# Edits to a minibinder against Sm D2

## The starting design

The starting design is a 67-residue minibinder that lays its first strand alongside a strand of its target, small nuclear ribonucleoprotein Sm D2 from Basidiomycota. All structures and outcomes here are computed, and none has been measured.

Target sequence: MSQYVNVPRSDLDEGQLRELEQYEIAQGPLSVLQQAVRNHSQVLISLRNNKKLLARVKAFDRHSNMVLENVKEMWTEVPKSKSKKPVHKDRFISKMFLRGDSVVLVLRNIA

Starting binder: GRAFVFLNRFKEGDKWRYLLQIPQDGRVREIIAYSLDELIRVLRKYGVSEQAIRDAVKYIKEQKANQ

Predicted structure:
Amino acid sequence: MSQYVNVPRSDLDEGQLRELEQYEIAQGPLSVLQQAVRNHSQVLISLRNNKKLLARVKAFDRHSNMVLENVKEMWTEVPKSKSKKPVHKDRFISKMFLRGDSVVLVLRNIA
Amino acid sequence: GRAFVFLNRFKEGDKWRYLLQIPQDGRVREIIAYSLDELIRVLRKYGVSEQAIRDAVKYIKEQKANQ
């Protein structure tokens, strides 16, 4: 599809650059996010701080920075006392910005 | 920052398969896992934390039960 993959970007005009970017989004790991946005589907996002998000992706960029909506943030707290069980916690965030460098895993829920 | 692993679950016939897309060295590596056990091994091989693996597996199993 993209005849421009091997062409230096300095040699491409604005329309050609747009076509190349769309090809790279469709063929690369960002396709998970693109499909989630288009299908209004949730994704599971695992973060480097061991929290996880279940959220709808409103928008994203090529660095995996994301605007998320209807976010269920989930994590487990381990008490110092061995007699207490780990506690599962969650909270709801209506809208948030997520930096791509905090992301470990993005899982698209495909039915 | 880039995401470490992108994971899609898809159905091939009546069996579930897992496509992993792993950006590395300016390229994207694609791996298809044919079972949950294989998926776990691949995620571990590429340095996904044990907590993230457990969360992903739990999520996948919950979706399978709800089909």
């Amino acid at each position: 599809m993209s005849q421009y993959v091997n062409v230096p970007r300095s040699d491409l005009d604005e329309g050609q650059l747009r076509e190349l970017e769309q090809y790279e989004i469709a063929q690369g790991p960002l396709s998970v996010l693109q499909q989630a946005v288009r299908n209004h589907s949730q994704v599971l996002i695992s973060l480097r701080n061991n929290k996880k998000l279940l959220a709808r992706v409103k928008a994203f960029d090529r660095h995996s920075n994301m605007v998320l909506e209807n976010v269920k943030e989930m994590w487990t707290e381990v008490p110092k006392s061995k007699s207490k069980k780990p506690v599962h916690k969650d909270r709801f965030i209506s809208k948030m910005f997520l930096r791509g460098d905090s992301v470990v895993l993005v899982l698209r829920n495909i039915a | 920052g880039r995401a470490f692993v992108f994971l899609n679950r898809f159905k091939e016939g009546d069996k579930w398969r897992y496509l992993l897309q792993i950006p590395q060295d300016g390229r994207v590596r694609e791996i298809i896992a044919y079972s949950l056990d294989e998926l776990i091994r691949v995620l571990r091989k590429y340095g996904v934390s044990e907590q993230a693996i457990r969360d992903a597996v739990k999520y996948i199993k919950e979706q399978k039960a709800n089909q």

The backbones of binder V5 and L7 hydrogen-bond to those of target V104, V106 and R108, extending the target's sheet. On one side of this pairing, binder F6 rests against target P29, V32, L33 and V106, with binder Q21 and V28 also meeting the proline. On the other, the binder's second helix brings Y59 onto target L44, L54, L107 and N109, while binder D55 forms a salt bridge with target K52.

Each step makes an edit to the incumbent, the best design up to that point.

## Step 1: F4R

F4R is expected to help. In the loop before the binder's first strand, phenylalanine lies against target V104. Arginine instead contacts target V103 and hydrogen-bonds to target S64, while binder V48 takes up contact with V104. This edge of the interface may suit a polar side chain better than an aromatic ring. F4R enters the incumbent.

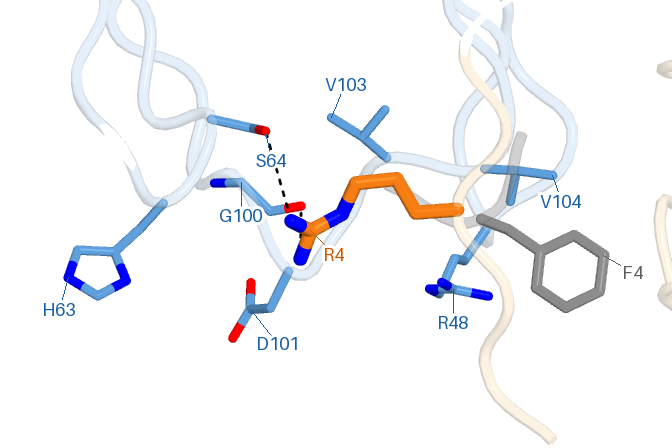
F4R near target S64, V103 and V104, with the old side chain gray, the new one orange and target residues blue. In every panel, a dashed line is a polar contact in that particular model; the text counts only contacts that most of the models share.

## Step 2: R2E

R2E is predicted to be neutral. The binder's loop arginine lies against target R48, bringing like charges together. Glutamate removes that pairing but also loses the packing, and forms no salt bridge. The backbone hydrogen bond to R48 survives, which may be why reversing the charge matters little. The incumbent keeps R2.

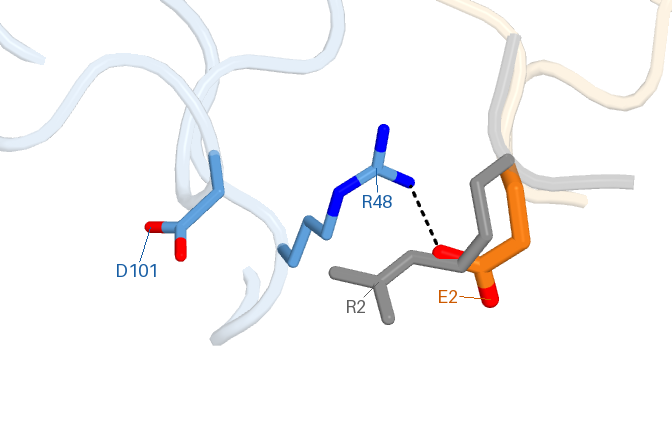
R2E beside target R48 and D101.

## Step 3: Y59I

Y59I ranks about level with the incumbent. From the second helix, tyrosine spans target L44, L54, L107 and N109, whereas the smaller isoleucine reaches only L107. That hydrophobic contact may be sufficient, though the contacts do not explain why losing the others costs so little. Y59 stays.

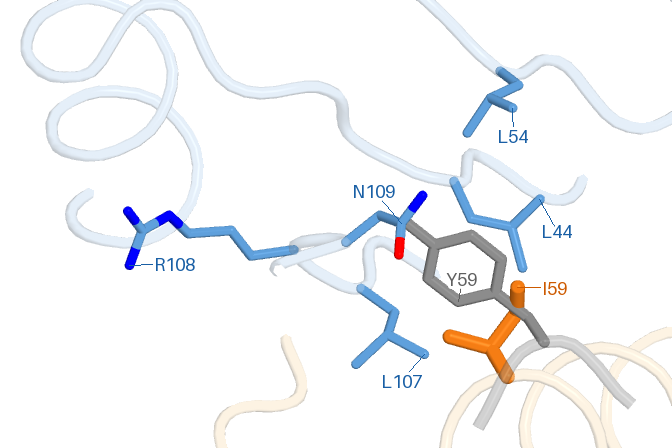
Y59I with target L44, L54, L107 and N109.

## Step 4: A56F

A56F is expected to hurt. Alanine on the second helix only grazes target L44, L105 and L107, and phenylalanine presses against them all. Although the chemistry matches, the ring may be too bulky for the space between helix and sheet, so added contact need not mean a better fit. The alanine is retained.

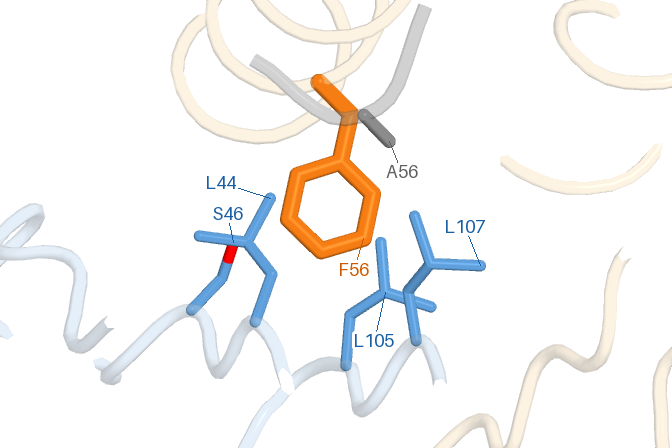
A56F facing target L44, L105 and L107.

## Step 5: D55E

With D55E, the design ranks worse. Aspartate on the second helix both touches target K52 and forms a salt bridge with it; glutamate still touches the lysine but loses the bridge. Since the charge is unchanged, the extra methylene probably puts the carboxylate in a less useful place. The edit is dropped.

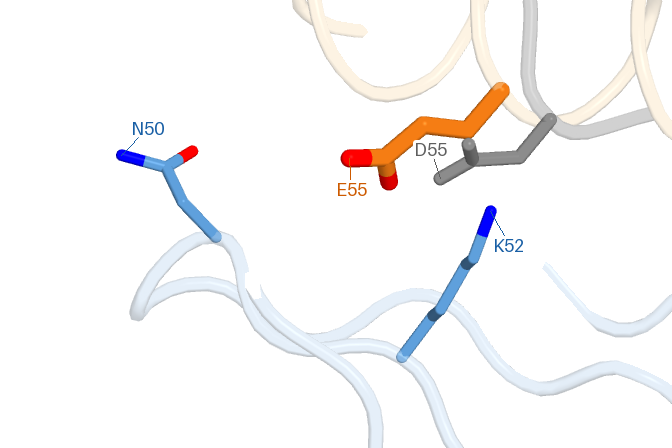
D55E near target N50 and K52.

## Step 6: A52D

A52D makes no appreciable difference to the ranking. Alanine, early in the second helix, has only marginal contact with target S46 and L105. Aspartate settles against target S46 and K52 and forms a salt bridge with the lysine, but binder V48 loses target V104. Gain and loss may cancel, and A52 remains.

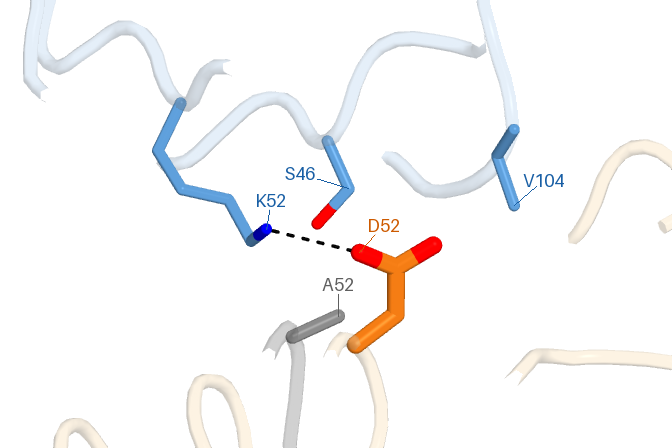
A52D with target S46, K52 and V104.

## Step 7: D55A

D55A is predicted to be deleterious. Alanine preserves contact with target K52 but has no charge to pair with it. A longer acid and a short neutral residue have now both lost this salt bridge and ranked worse, suggesting that aspartate's value lies in a well-placed charge. The incumbent keeps D55.

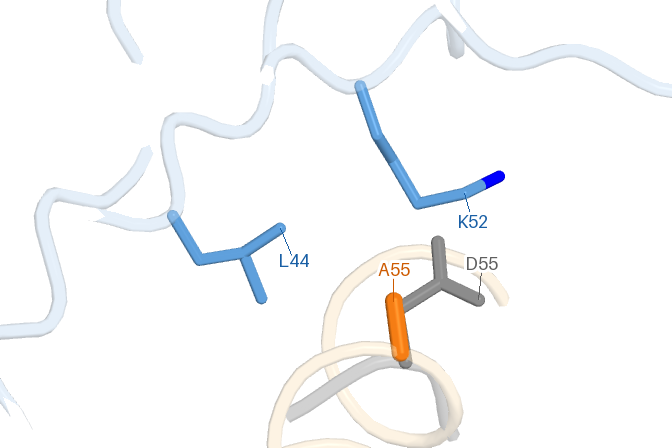
D55A beside target L44 and K52.

## Step 8: R4D

R4D is predicted to be neutral. Arginine's contacts with target S64 and V103 give way to a salt bridge with target R48, backbone hydrogen bonds with target V103 and V104, and packing against V104. Binder R2, A3 and R9 also gain contacts, with target H63, V103 and R108 respectively. Opposite charges seem to serve this loop about equally, through different partners. R4 is retained.

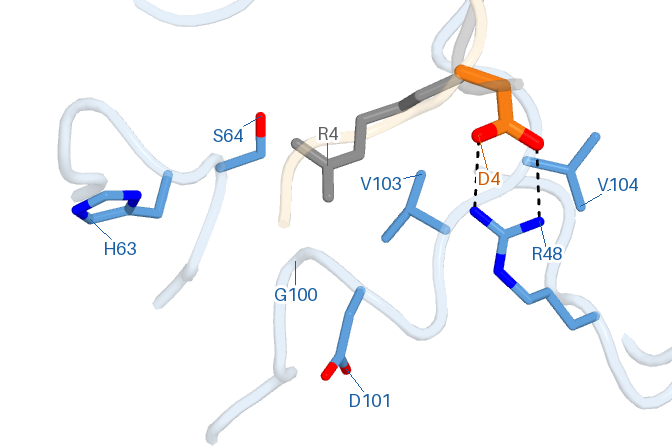
R4D among target R48, S64, V103 and V104.

## Step 9: K58E

K58E ranks better than the incumbent. Lysine at this position on the second helix makes no lasting target contact, whereas glutamate forms a salt bridge with target K52. Elsewhere, binder R9 gains backbone pairing with target R108. Replacing a positive charge with a negative one near the target lysine is a plausible source of the gain. The incumbent becomes F4R/K58E.

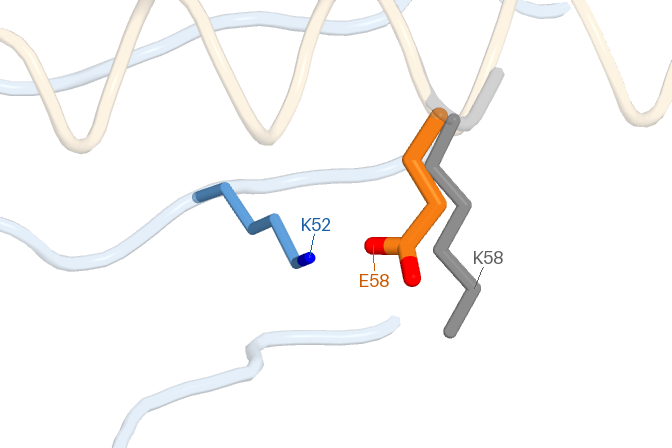
K58E and target K52.

## Step 10: Q21F

Q21F is predicted to be strongly beneficial. Glutamine on the second strand lies over target G28 and P29 and hydrogen-bonds to the backbone of target Q27. Phenylalanine gives up that bond but extends the packing to target V32. The ring probably helps cover the hydrophobic patch that binder F6 already touches.

Other contacts shift too: binder P23 meets target P29, binder L43 replaces binder V5 against target L105, and binder R4 comes near the like charge of target R48. The incumbent is now F4R/Q21F/K58E.

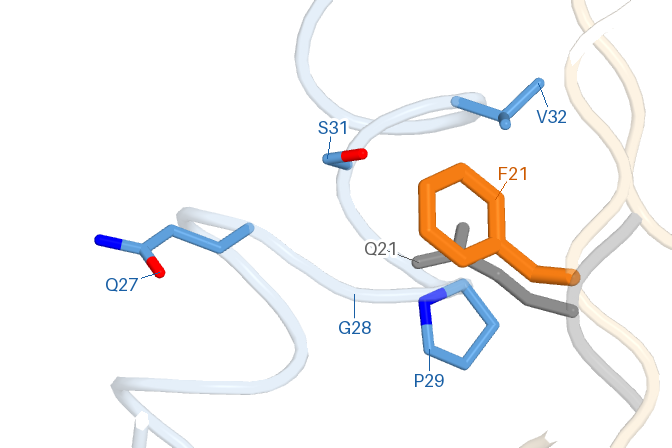
Q21F with target Q27, G28, P29 and V32.

## Step 11: S49N

S49N is expected neither to help nor to hurt. The loop serine just brushes target V104, and asparagine adds only a glancing contact with target N50. Binder V5 replaces L43 against target L105, binder A52 loses target V104, and binder D55 loses a hydrogen bond to target S46. The position appears too peripheral to matter much, and S49 stays.

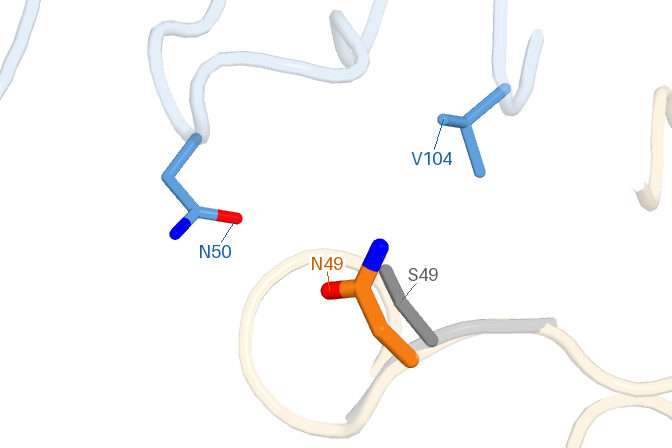
S49N near target N50 and V104.

## Step 12: F21Y

F21Y ranks about the same as the incumbent. Tyrosine keeps the ring against target G28, P29 and V32 and restores a hydrogen bond to the backbone of target Q27; binder R4 also no longer sits close to target R48. Across glutamine, phenylalanine and tyrosine, the ranking seems to follow aromatic packing rather than the hydrogen bond. F21 is kept.

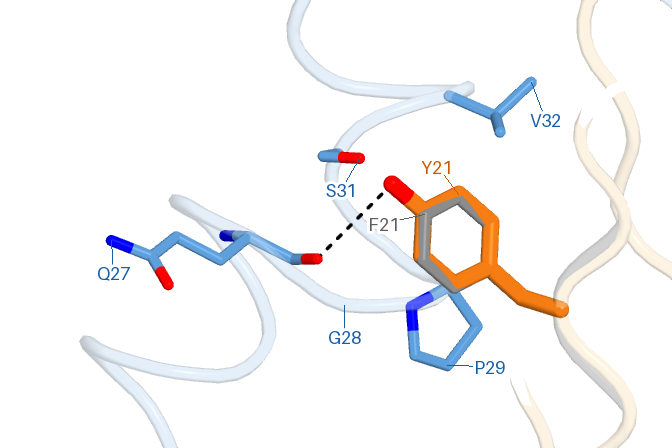
F21Y beside target Q27, G28, P29 and V32.

## Step 13: G26Q

The prediction for G26Q is neutral. The loop glycine scarcely reaches target V5, while glutamine rests against target P8. Contacts of binder V5, L43, A52 and D55 shift as they do with S49N. This added touch near the target's N-terminus appears to offer little, and the edit is not carried forward.

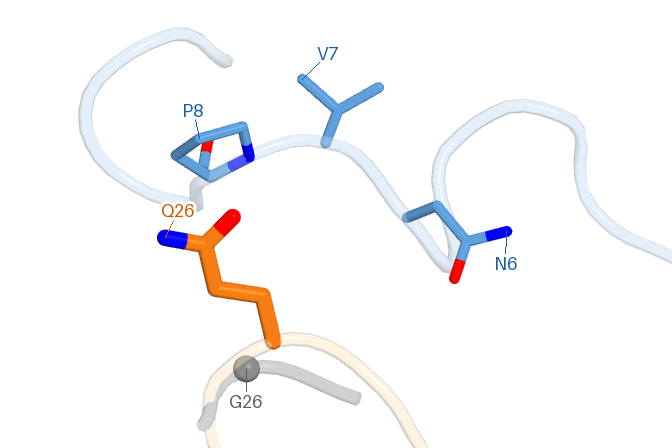
G26Q alongside target N6, V7 and P8.

## Step 14: A52I

A52I leaves the ranking essentially unchanged. In this incumbent the alanine contacts target V104, and isoleucine adds target S46 and L105. However, binder Q51 loses target N50, binder D55 loses its hydrogen bond to target S46, and binder V5 replaces L43 against target L105. As with aspartate here, a larger side chain seems to gain contacts at its neighbours' expense. A52 stays.

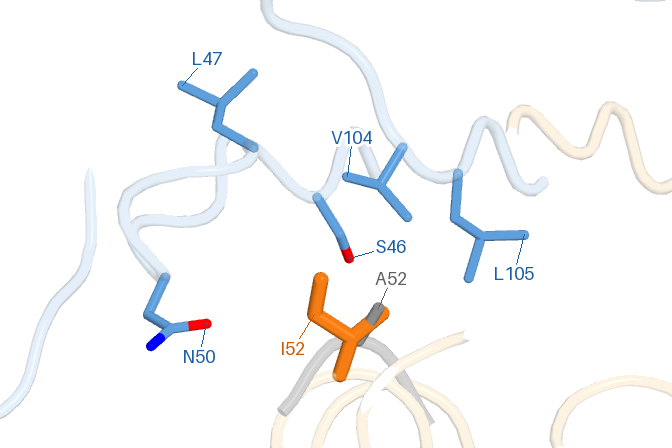
A52I among target S46, N50, V104 and L105.

## Step 15: L7D

L7D is expected to hurt severely. Leucine on the first strand nestles against target L105 and L107, and its backbone pairs with target V106 and R108. With aspartate, the binder cannot be placed reliably, so there are no new contacts to interpret. Burying a charge among leucines is likely costly, and aspartate's poor strand propensity may also undermine the pairing. The incumbent keeps L7.

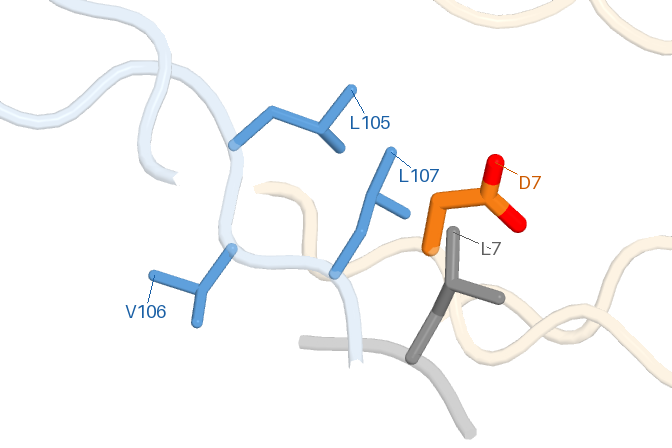
L7D with target L105, V106 and L107.

## Step 16: L36Y

L36Y ranks worse. Neither residue at this position in the first helix makes sustained contact with the target. Contacts of binder V5, L43, A52 and D55 shift, but the same shifts accompany the neutral S49N and G26Q, so they do not explain the result. Tyrosine may disturb the binder's own packing. L36 is retained.

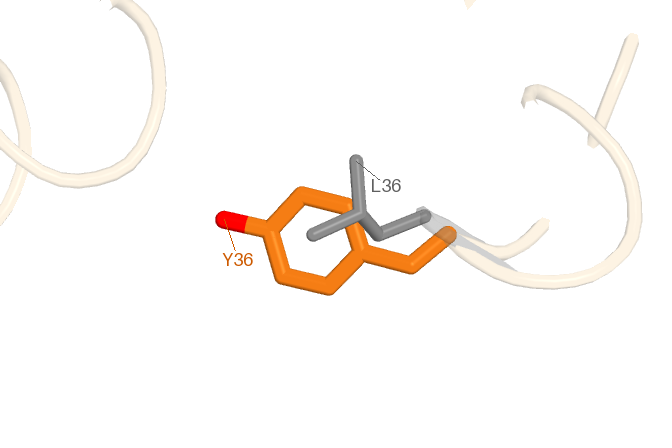
L36Y, with no target residue near enough to be drawn.

## Step 17: R27E

R27E is predicted to have little effect. Arginine on the third strand only skims target N6, and glutamate finds no regular partner. Binder R4 again loses its proximity to target R48 without an evident benefit. Charge at position 27 seems unimportant, and the incumbent is unchanged.

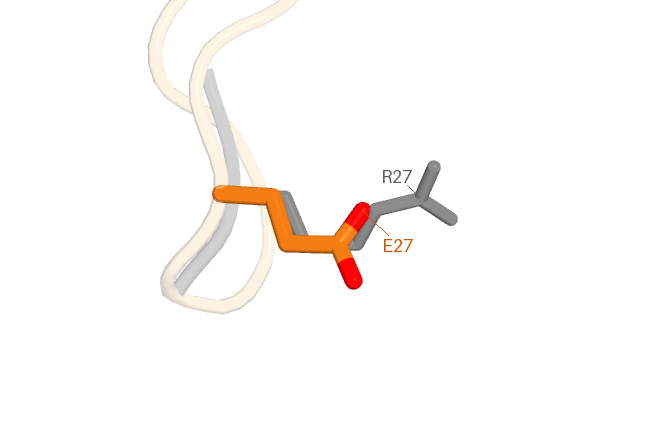
R27E, with the old binder laid onto the new pose and no target residue near enough to be drawn.

## The final design

The best design overall is F4R/Q21F/K58E. It ranks far better than the start, and its interface is predicted with confidence.

Final binder: GRARVFLNRFKEGDKWRYLLFIPQDGRVREIIAYSLDELIRVLRKYGVSEQAIRDAVEYIKEQKANQ

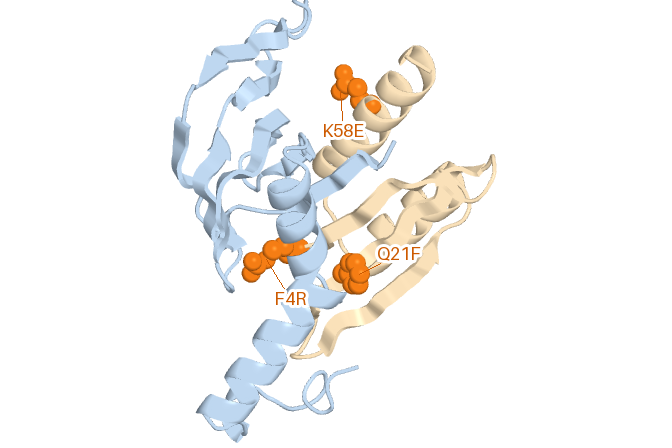
The final complex, with the target pale blue, the binder pale orange and the side chains of F4R/Q21F/K58E as orange spheres.

## What this target wants from a binder

The predictions favor a binder strand, through V5, L7 and R9, that pairs with the target backbone from V104 to I110, with hydrophobic side chains on both faces. Binder L7 meets target L105 and L107 on one face. On the other, binder F6 and an aromatic residue at position 21, either phenylalanine or tyrosine, cover target P29 and V32.

On the binder's second helix, they favor acids facing target K52: aspartate specifically at 55, and glutamate at 58. Alanine is preferred to phenylalanine at 56, while 59 accepts tyrosine or isoleucine. Binder position 4 does better with a charged residue of either sign than with phenylalanine, and the edits tried at 2, 26, 27, 49 and 52 change little.

The predictions argue most strongly against an acid at binder position 7, and also against bulk at 56, loss of the salt bridge at 55, and tyrosine at 36, away from the interface.